A tyrosine on a helix of the target, a DUF4296 domain-containing protein from Methanocorpusculum, is the landmark of this site. Its ring lies among leucines, aspartates and lysines, on a surface that mixes oily and charged patches. The binder is an antibody Fv, made of a heavy and a light variable domain.

Target sequence: MPDYKIYIPEAKAPVLYQFKEQFGKDASGMIVDFIENALRHAGSSETITCSADQIHQTYFGDIESEKAFLYLFETRESAKLAIKNRLDALYQKHPDIYLDVLAQFKEKYPNLAKITGINQ

Starting design: VH: EVQLVESGGGLVQPGGSLRLSCAASGFTFSSRAIHWVRQAPGKGLEWVAYIFPNTGRTYYADSVKGRFTISADTSKNTAYLQMNSLRAEDTAVYYCARLVIPFLDEEGDYWGQGTLVTVSS VL: DIQMTQSPSSLSASVGDRVTITCRASQSISSNLAWYQQKPGKAPKLLIYSASTLQSGVPSRFSGSRSGTDFTLTISSLQPEDFATYYCQQNYNGLYTFGQGTKVEIK

Computed backbone of the complex, before any changes:
């Protein structure tokens, strides 16, 4: 990853040191994530689409393929319950983008959507 | 049985204030968004605001931002709409509603009966 | 803000007619659209959500479809109880917007 330098006013430097001490090597990635999130909210009409992609990755990014995911479950009902629990957790934390993420799930995983009843 | 009951409507002068209540029962109040939707006499539906009581997050239509405040009291299973700086164009029947969550629920929408707010000199 | 342009604003039809009502969104809203029916003095009733999913208890003569940013409510054979005002509602991006409404009247 390229090196970038940002001026930090001396009065603010203790915040940066505390942050870097707490998070170590992860600090740079977290700062970039904060910046990306801030830029998305800075008036882009496509901000919610980017947010839905990030949330989709958080809740469903472990699904490598629909076939592999379904092999983890003995029944249709247990697979449906697993997806329902993830979507419920998503709704409770991100109710404002739930519908957008659900729409992306249907497009990305059409067979899971059919089996679980999400298309219905 | 899910029920939503609005109250607090009435006659108020321009520039005045009024607080509407939406008493909810029959479901886990904190886990569902509660919406306010209004309809001026002879006009269409206009979404006003919603709150998610679990997180306290609130969302408003541009037409009411800065004048209206939605809130919830989870101990009373009640949502509120505080309406300040009222204008004649705020005259409407105000509904509270619990809207369907696709996939997660099979029950559909629940709407109250509405409460009339009249803003007139 | 997402604008919803609903058409027509009113129509006259006879029992048995096929009725089509459209909404156009000012930007992509995916399938995040619902259709509502409202009769005078009553709260709105949900007919269709997610563009095409029929709500439980709603007669199968109601259907919804999407083509890009154009959404259509179809009543295949109009019944006497279907004379009402119909609204689309977008629910994309955590915000909600209703169309202007379409009044369906007896011819």
């Amino acid at each position: 990853m390229p090196d970038y330098k940002i001026y930090i006013p001396e009065a603010k430097a203790p915040v940066l040191y505390q942050f870097k001490e707490q998070f170590g090597k992860d600090a740079s990635g977290m700062i970039v994530d904060f910046i990306e999130n801030a830029l998305r909210h800075a008036g882009s009409s496509e901000t919610i689409t980017c947010s839905a992609d990030q949330i989709h990755q958080t809740y469903f990014g472990d699904i490598e393929s629909e076939k592999a995911f379904l092999y983890l479950f003995e029944t249709r009902e247990s697979a449906k319950l697993a997806i329902k629990n993830r979507l419920d957790a998503l709704y409770q934390k991100h109710p404002d983008i739930y519908l957008d993420v659900l729409a992306q799930f249907k497009e990305k995983y059409p067979n899971l959507a059919k089996i679980t009843g999400i298309n219905q | 049985e899910v029920q939503l009951v609005e109250s607090g409507g009435g006659l108020v002068q321009p520039g005045g204030s009024l607080r509407l209540s939406c008493a909810a029962s029959g479901f886990t109040f904190s886990s569902r968004a509660i919406h306010w939707v209004r309809q001026a006499p002879g006009k269409g539906l206009e979404w006003v605001a919603y709150i998610f009581p679990n997180t306290g997050r609130t969302y408003y239509a541009d037409s009411v931002k800065g004048r209206f405040t939605i809130s919830a009291d989870t101990s009373k299973n009640t949502a509120y709409l505080q309406m300040n700086s009222l204008r004649a164009e705020d005259t409407a029947v105000y509904y509270c509603a619990r809207l369907v969550i696709p996939f997660l629920d099979e029950e559909g929408d629940y709407w109250g009966q509405g409460t009339l707010v009249t803003v007139s000199s | 803000d997402i604008q919803m342009t609903q058409s027509p604003s009113s129509l006259s039809a006879s029992v048995g007619d096929r009725v089509t009502i459209t909404c156009r969104a000012s930007q992509s809203i995916s399938s995040n659209l619902a259709w509502y029916q409202q009769k005078p003095g009553k709260a709105p009733k949900l007919l269709i959500y997610s563009a095409s999913t029929l709500q439980s208890g709603v007669p199968s003569r109601f259907s919804g479809s999407r083509s890009g940013t154009d959404f259509t409510l179809t009543i295949s054979s109009l019944q006497p109880e279907d004379f009402a005002t119909y609204y689309c509602q977008q629910n994309y991006n955590g915000l909600y917007t209703f169309g202007q409404g379409t009044k369906v009247e007896i011819k």

All structures and outcomes here come from computational predictions judged at the interface, and none is measured. Numbering runs sequentially along each chain, without an antibody scheme. Binder residues are marked heavy or light, and unmarked residues belong to the target.

At the start, heavy Phe52 and the third heavy loop, including Ile101 and Leu104, surround that tyrosine, Tyr91. The light chain meets Asp96, Leu99 and Asp100. Each design is built on and compared with the best so far, called the parent.

## Design 1: heavy 31

What happens on mutating heavy serine 31 to tyrosine?

Prediction: a loss of binding. The serine hydrogen-bonds to the target's Gln92 through backbone. Tyrosine keeps that bond and also leans against Gln92, so the contacts do not explain the setback. Touching more of the target is no guarantee of improvement.

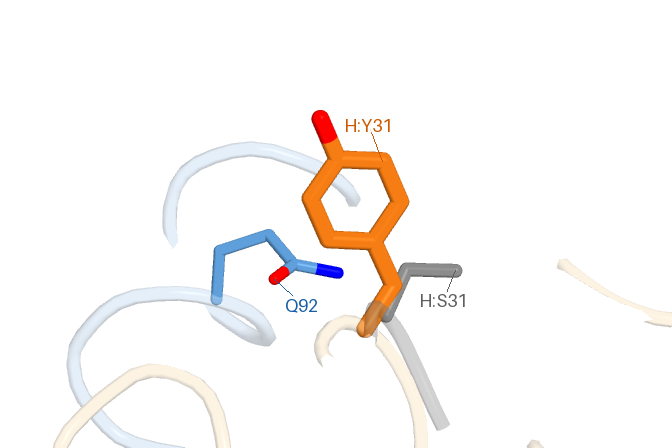
Heavy serine 31 to tyrosine near Gln92, with the old side chain gray, the new one orange and target residues blue. The close-ups each come from a single predicted structure, whose polar contacts are dashed; the text follows the consensus of the predictions, so the two can differ.

## Design 2: heavy 54

How does heavy asparagine 54 to alanine fare?

Prediction: binding diminishes. The asparagine, in the second heavy loop, only grazes Gln92, and alanine makes no lasting contact. The amide may offer a useful polar touch or help shape its own loop.

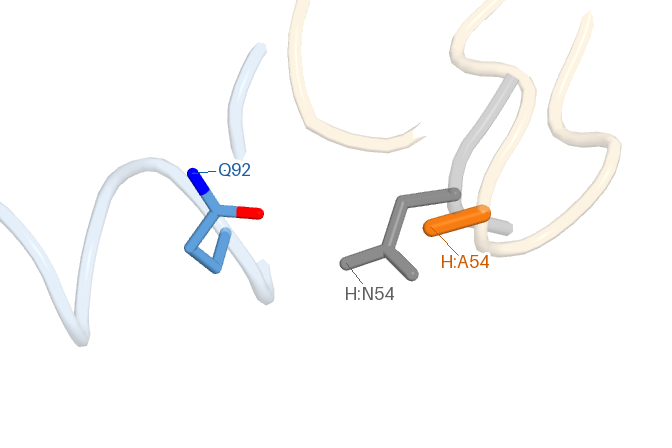
Heavy asparagine 54 to alanine, shown with the target's Gln92.

## Design 3: light 30

What does light serine 30 to arginine do?

Prediction: essentially no change, so the parent stays. In the first light loop, serine just brushes Ala103. Arginine lies along Ala103 and Gln104 and forms a salt bridge with Glu107, as does light Arg66. Heavy Tyr59 gains a hydrogen bond to Asp96, while heavy Ala33 loses its backbone bond to Tyr91. These shifts may cancel, and charge pairs at an exposed rim often add little.

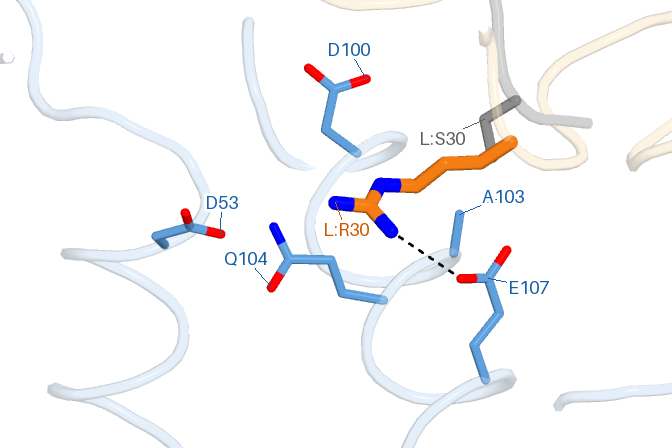
Light serine 30 to arginine, with the target's Ala103, Gln104 and Glu107.

## Design 4: light 30

And what of light serine 30 to tyrosine?

Prediction: this mutation diminishes binding. The ring reaches beyond serine's faint contact to rest on Ala103 and Glu107, and heavy Leu104 picks up Lys84. Unlike arginine, tyrosine may cover the acidic Glu107 without compensating its charge.

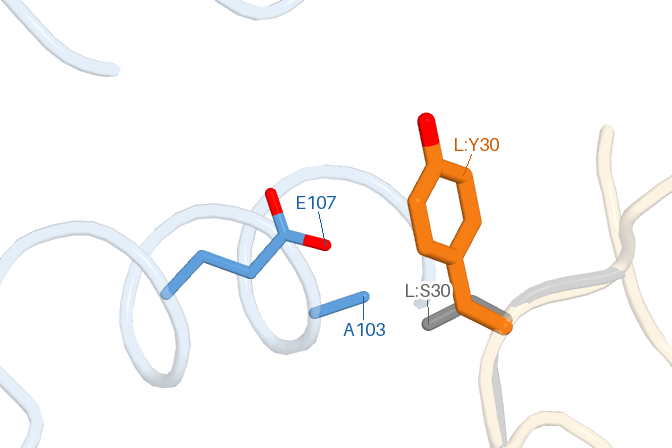
Light serine 30 to tyrosine near Ala103 and Glu107, with the old binder laid onto the new pose.

## Design 5: light 91

What follows from light asparagine 91 to histidine?

Prediction: a gain in binding, making this the new parent. Both side chains sit against Leu99 from the third light loop, so the contacts leave the gain unexplained. Histidine's flat ring may cover the leucine better than a small amide does.

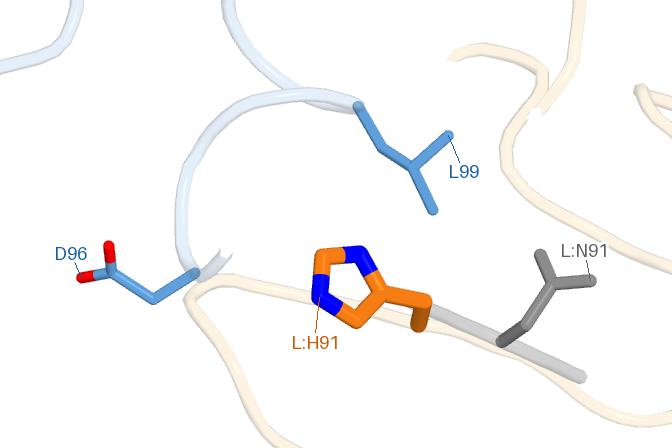
Light asparagine 91 to histidine, with the target's Asp96 and Leu99.

## Design 6: heavy 54, 103 and 104

What if the heavy chain takes asparagine 54 to valine, phenylalanine 103 to aspartate and leucine 104 to phenylalanine?

Prediction: a large loss, with no reliable placement on the target. In the parent, heavy Asn54 hydrogen-bonds to Gln92, heavy Phe103 covers a patch including Ile83, Leu87 and Ile118, and heavy Leu104 nestles among Leu87, Tyr91 and Tyr98. Valine cannot make the side-chain bond, aspartate puts charge on an oily surface, and phenylalanine may crowd its neighbours. Any could be responsible.

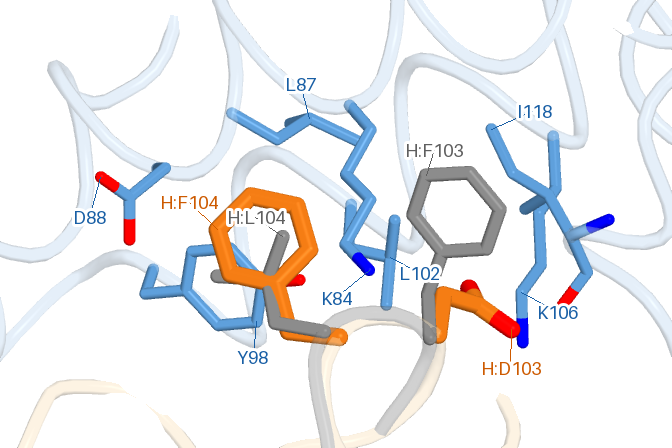
Heavy phenylalanine 103 to aspartate and leucine 104 to phenylalanine, laid onto the parent's pose near Lys84, Leu87 and Tyr98.

## Design 7: heavy 52, light 32 and 95

How do heavy phenylalanine 52 to tyrosine, light asparagine 32 to leucine and light leucine 95 to valine work together?

Prediction: they diminish binding. Heavy Tyr52 still touches Gln92 and Pro95 and adds a hydrogen bond to Gln92, but gives up Tyr91. Light Leu32 stays against Leu99 yet cannot keep the asparagine's bond to Asp100. Light 95 has no lasting contact either way. Both lost interactions are plausible causes.

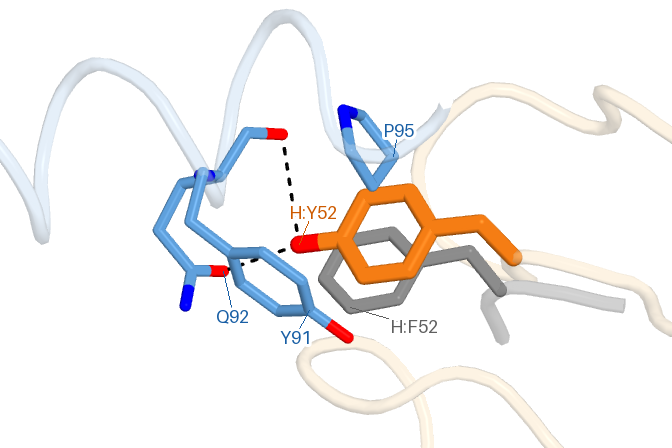
Heavy phenylalanine 52 to tyrosine, with the target's Tyr91, Gln92 and Pro95.

## Design 8: heavy 104, light 32 and 50

What comes of heavy leucine 104 to glutamine, light asparagine 32 to glycine and light serine 50 to asparagine?

Prediction: binding falls sharply, and the modelled arrangement is too uncertain to read. Glutamine brings a polar amide where leucine meets Leu87, Tyr91 and Tyr98. Glycine removes the side chain serving Leu99 and Asp100. Light Ser50 only skims Lys106 in the parent, making it a less obvious suspect, though no mutation is isolated.

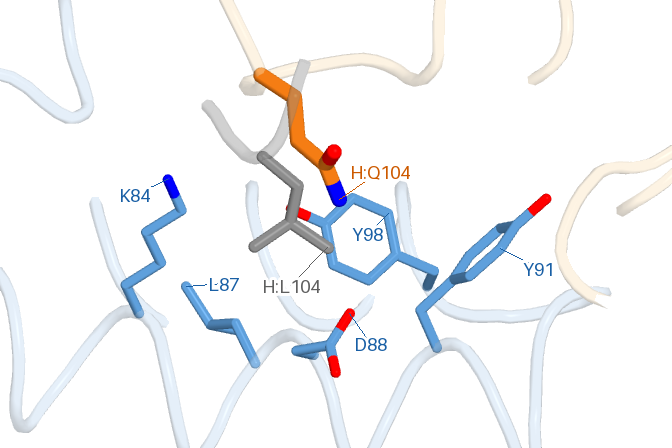
Heavy leucine 104 to glutamine, laid onto the parent's pose among Leu87, Tyr91 and Tyr98.

## Design 9: heavy 52 and 59

What is the effect of heavy phenylalanine 52 to valine with heavy tyrosine 59 to isoleucine?

Prediction: a steep loss, without a trustworthy complex. The parent's phenylalanine spans Tyr91, Gln92 and Pro95, while its tyrosine touches and hydrogen-bonds to Asp96. Valine is probably too short to replace the ring, and isoleucine offers the aspartate no polar partner.

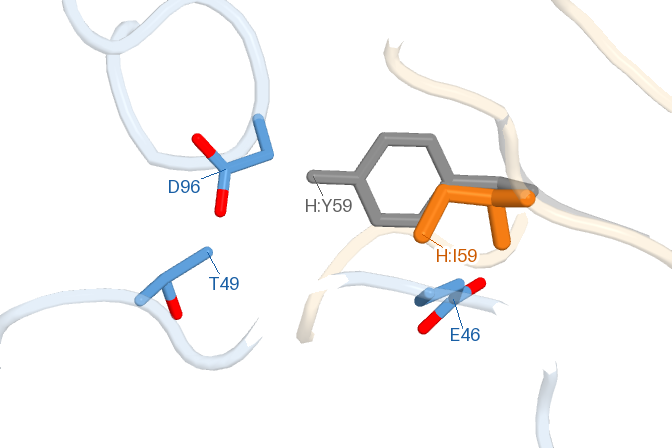
Heavy tyrosine 59 to isoleucine, laid onto the parent's pose near Glu46, Thr49 and Asp96.

## Design 10: heavy 50

Where does heavy tyrosine 50 to phenylalanine lead?

Prediction: binding holds about level, and the mutation is not kept. Tyrosine lies at the fringe of Pro95 and Asp96, whereas phenylalanine settles against Asp96. The hydroxyl appears dispensable here.

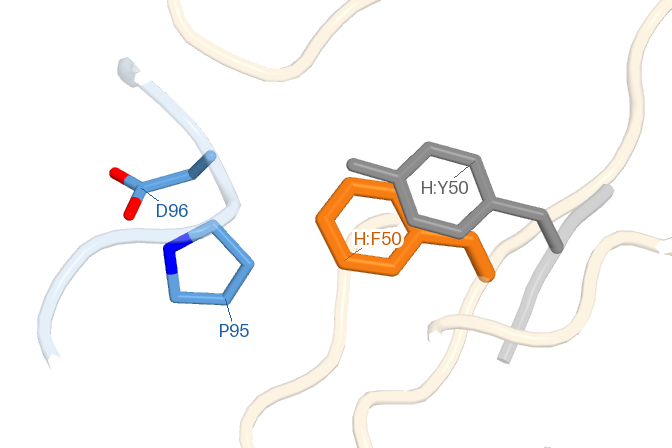
Heavy tyrosine 50 to phenylalanine, with the target's Pro95 and Asp96.

## Design 11: light 50 and 94

How does the design respond to light serine 50 to histidine and light glycine 94 to tryptophan?

Prediction: binding is greatly diminished, and no dependable binding geometry emerges. In the parent, the serine is marginally in touch with Lys106, and the glycine joins Asp96 through a backbone-to-backbone hydrogen bond. So close an approach may leave no room for tryptophan, although histidine could share the blame.

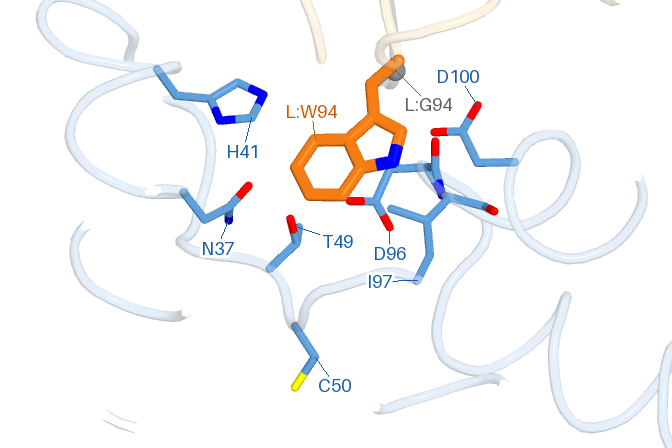
Light glycine 94 to tryptophan, laid onto the parent's pose near Asp96, Ile97 and Asp100.

## Design 12: heavy 31 and 103, light 53

What results from heavy serine 31 to arginine, heavy phenylalanine 103 to tyrosine and light threonine 53 to glutamate?

Prediction: the combination boosts binding and becomes the parent. Heavy Arg31 retains the backbone bond to Gln92, lies against that residue, and forms a salt bridge with Asp88, which the tyrosine of design 1 could not do. Light Glu53 trades threonine's contacts with Gln120 for a salt bridge with Lys106.

Heavy Tyr103 keeps Leu87 and Gly117 but leaves Lys80, Ile83, Lys84 and Ile118 for Leu102, Lys106, Ala113 and Thr116. Matched charges and a reseated ring could each help, and the credit cannot be divided.

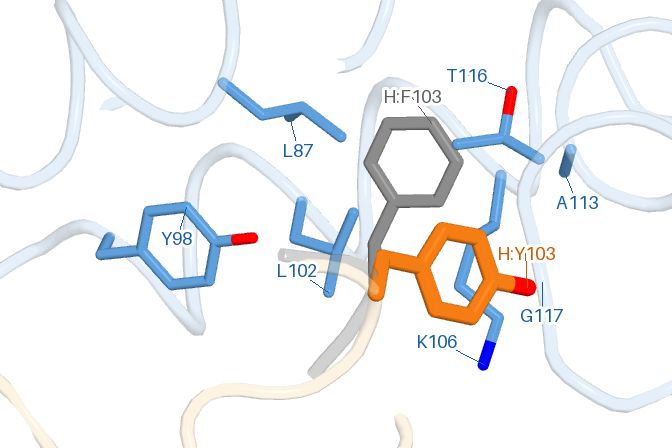
Heavy phenylalanine 103 to tyrosine among Leu87, Leu102, Lys106 and Thr116, with the old binder laid onto the new pose.

## Design 13: heavy 50 and 59

What about heavy tyrosine 50 to phenylalanine together with heavy tyrosine 59 to arginine?

Prediction: a gain, and both mutations carry forward. Heavy Phe50 again closes in on Asp96, and heavy Arg59 replaces tyrosine's hydrogen bond to that aspartate with a salt bridge. Heavy Arg57 also comes against Asp96, and light Asn32 bonds to the backbone of Leu99, while heavy Leu104 releases Lys84. The phenylalanine alone was neutral in an earlier parent, which suggests that the arginine, or the pairing, matters.

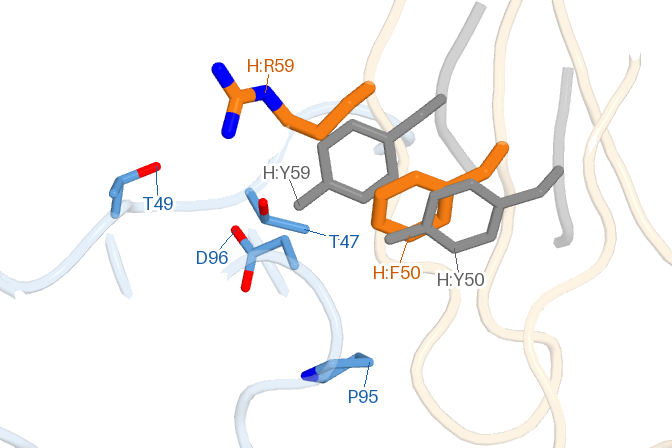
Heavy tyrosine 59 to arginine and tyrosine 50 to phenylalanine, near the target's Pro95 and Asp96.

## Design 14: heavy 50 and light 50

How do heavy phenylalanine 50 to arginine and light serine 50 to threonine turn out?

Prediction: a large loss of binding. Heavy Arg50 swaps the ring's contact with Asp96 for a salt bridge, and threonine preserves the hydrogen bond that serine now makes to Lys106. Heavy Leu104 gains Tyr91, but heavy Arg57 slips off Asp96, heavy Phe52 leaves Gln92, and light Asn32 loses its bond to Leu99. Another arginine may overcrowd the positive charge around Asp96, though the threonine is not cleared.

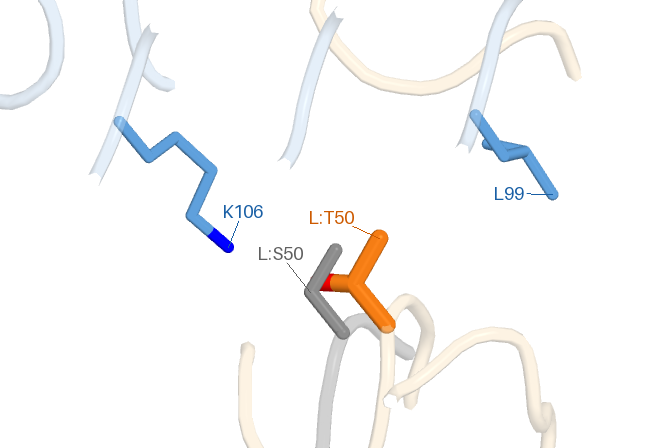
Light serine 50 to threonine, with the target's Leu99 and Lys106.

## Design 15: heavy 101

What does heavy isoleucine 101 to proline bring?

Prediction: diminished binding. Proline touches Tyr91 and Tyr98 just as isoleucine does, while heavy Pro102 gains Leu102 and heavy Leu104 gains Tyr91. These contacts do not account for the loss. Consecutive prolines might constrain the loop awkwardly.

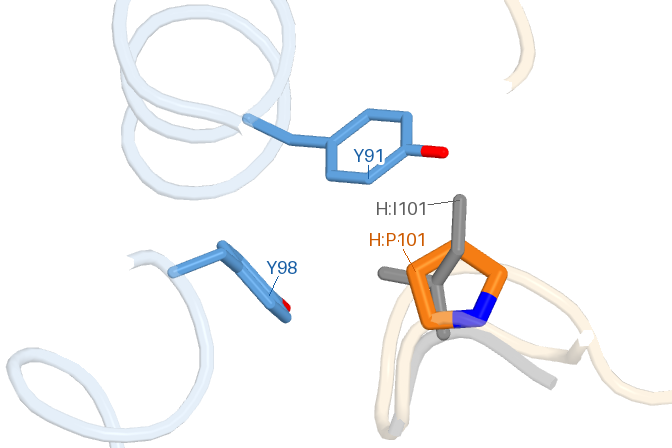
Heavy isoleucine 101 to proline, with the target's Tyr91 and Tyr98.

## Design 16: heavy 52, 58 and 101

What if the heavy chain carries phenylalanine 52 to tryptophan, threonine 58 to asparagine and isoleucine 101 to valine?

Prediction: binding drops severely, leaving the antibody's position in doubt. In the parent, heavy Phe52 and heavy Ile101 both meet Tyr91, and heavy Thr58 makes no lasting contact. Enlarging the ring while shortening the isoleucine may spoil the fit around Tyr91, but the individual effects are unknown.

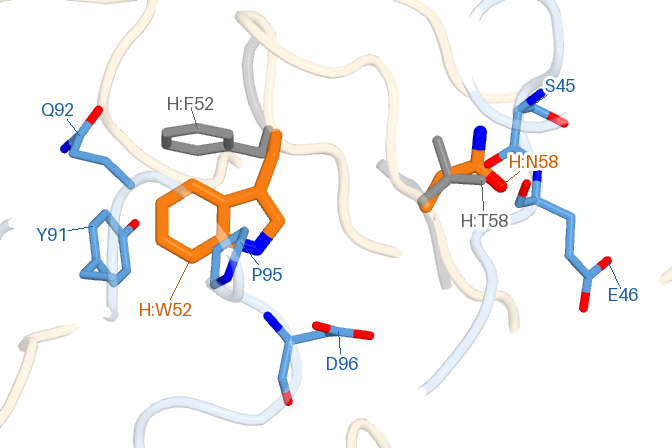
Heavy phenylalanine 52 to tryptophan and threonine 58 to asparagine, laid onto the parent's pose with Tyr91, Gln92 and Pro95.

## Design 17: heavy 56

What happens with heavy glycine 56 to arginine?

Prediction: no appreciable change, and the parent stands. Neither residue steadily touches the target, so the added charge presumably finds no partner.

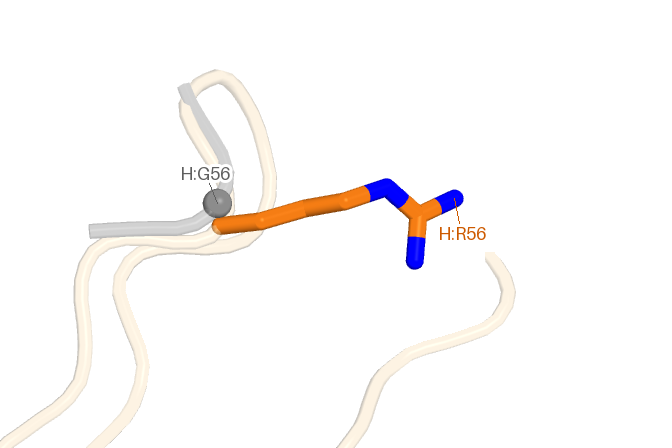
Heavy glycine 56 to arginine, with no target residue close enough to be drawn.

## What the target wants

Design 13 is the best overall, with a confidently modelled interface and a large predicted gain over the start. It carries heavy Arg31, Phe50, Arg59 and Tyr103, and light Glu53 and His91.

Final design: VH: EVQLVESGGGLVQPGGSLRLSCAASGFTFSRRAIHWVRQAPGKGLEWVAFIFPNTGRTRYADSVKGRFTISADTSKNTAYLQMNSLRAEDTAVYYCARLVIPYLDEEGDYWGQGTLVTVSS VL: DIQMTQSPSSLSASVGDRVTITCRASQSISSNLAWYQQKPGKAPKLLIYSASELQSGVPSRFSGSRSGTDFTLTISSLQPEDFATYYCQQHYNGLYTFGQGTKVEIK

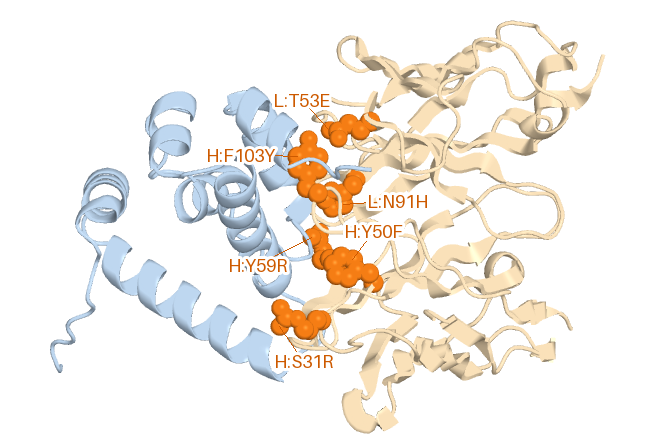
The final complex, with the target pale blue, the binder pale orange and side chains that differ from the start as orange spheres.

The predictions favor a close-fitting hydrophobic centre: heavy Phe52 and Ile101 on Tyr91, heavy Leu104 against Leu87 and Tyr98, and an aromatic ring at heavy 103. Beside Leu99 they favor light Asn32 and His91, which combine contact with hydrogen bonding, the histidine reaching the backbone of Asp96 in the final model.

Around that centre they favor matched charges: heavy Arg31 for Asp88, heavy Arg57 and Arg59 for Asp96, and light Glu53 for Lys106. A ring at heavy 50, asparagine at heavy 54 and glycine at light 94 also look worth keeping.

They disfavor tyrosine at heavy 31 or light 30, alanine at heavy 54 and proline at heavy 101. On evidence from combined mutations only, they also warn against replacing heavy Phe52, putting aspartate or glutamine in the hydrophobic centre, adding bulk at light 94, and crowding Asp96 with a further arginine at heavy 50.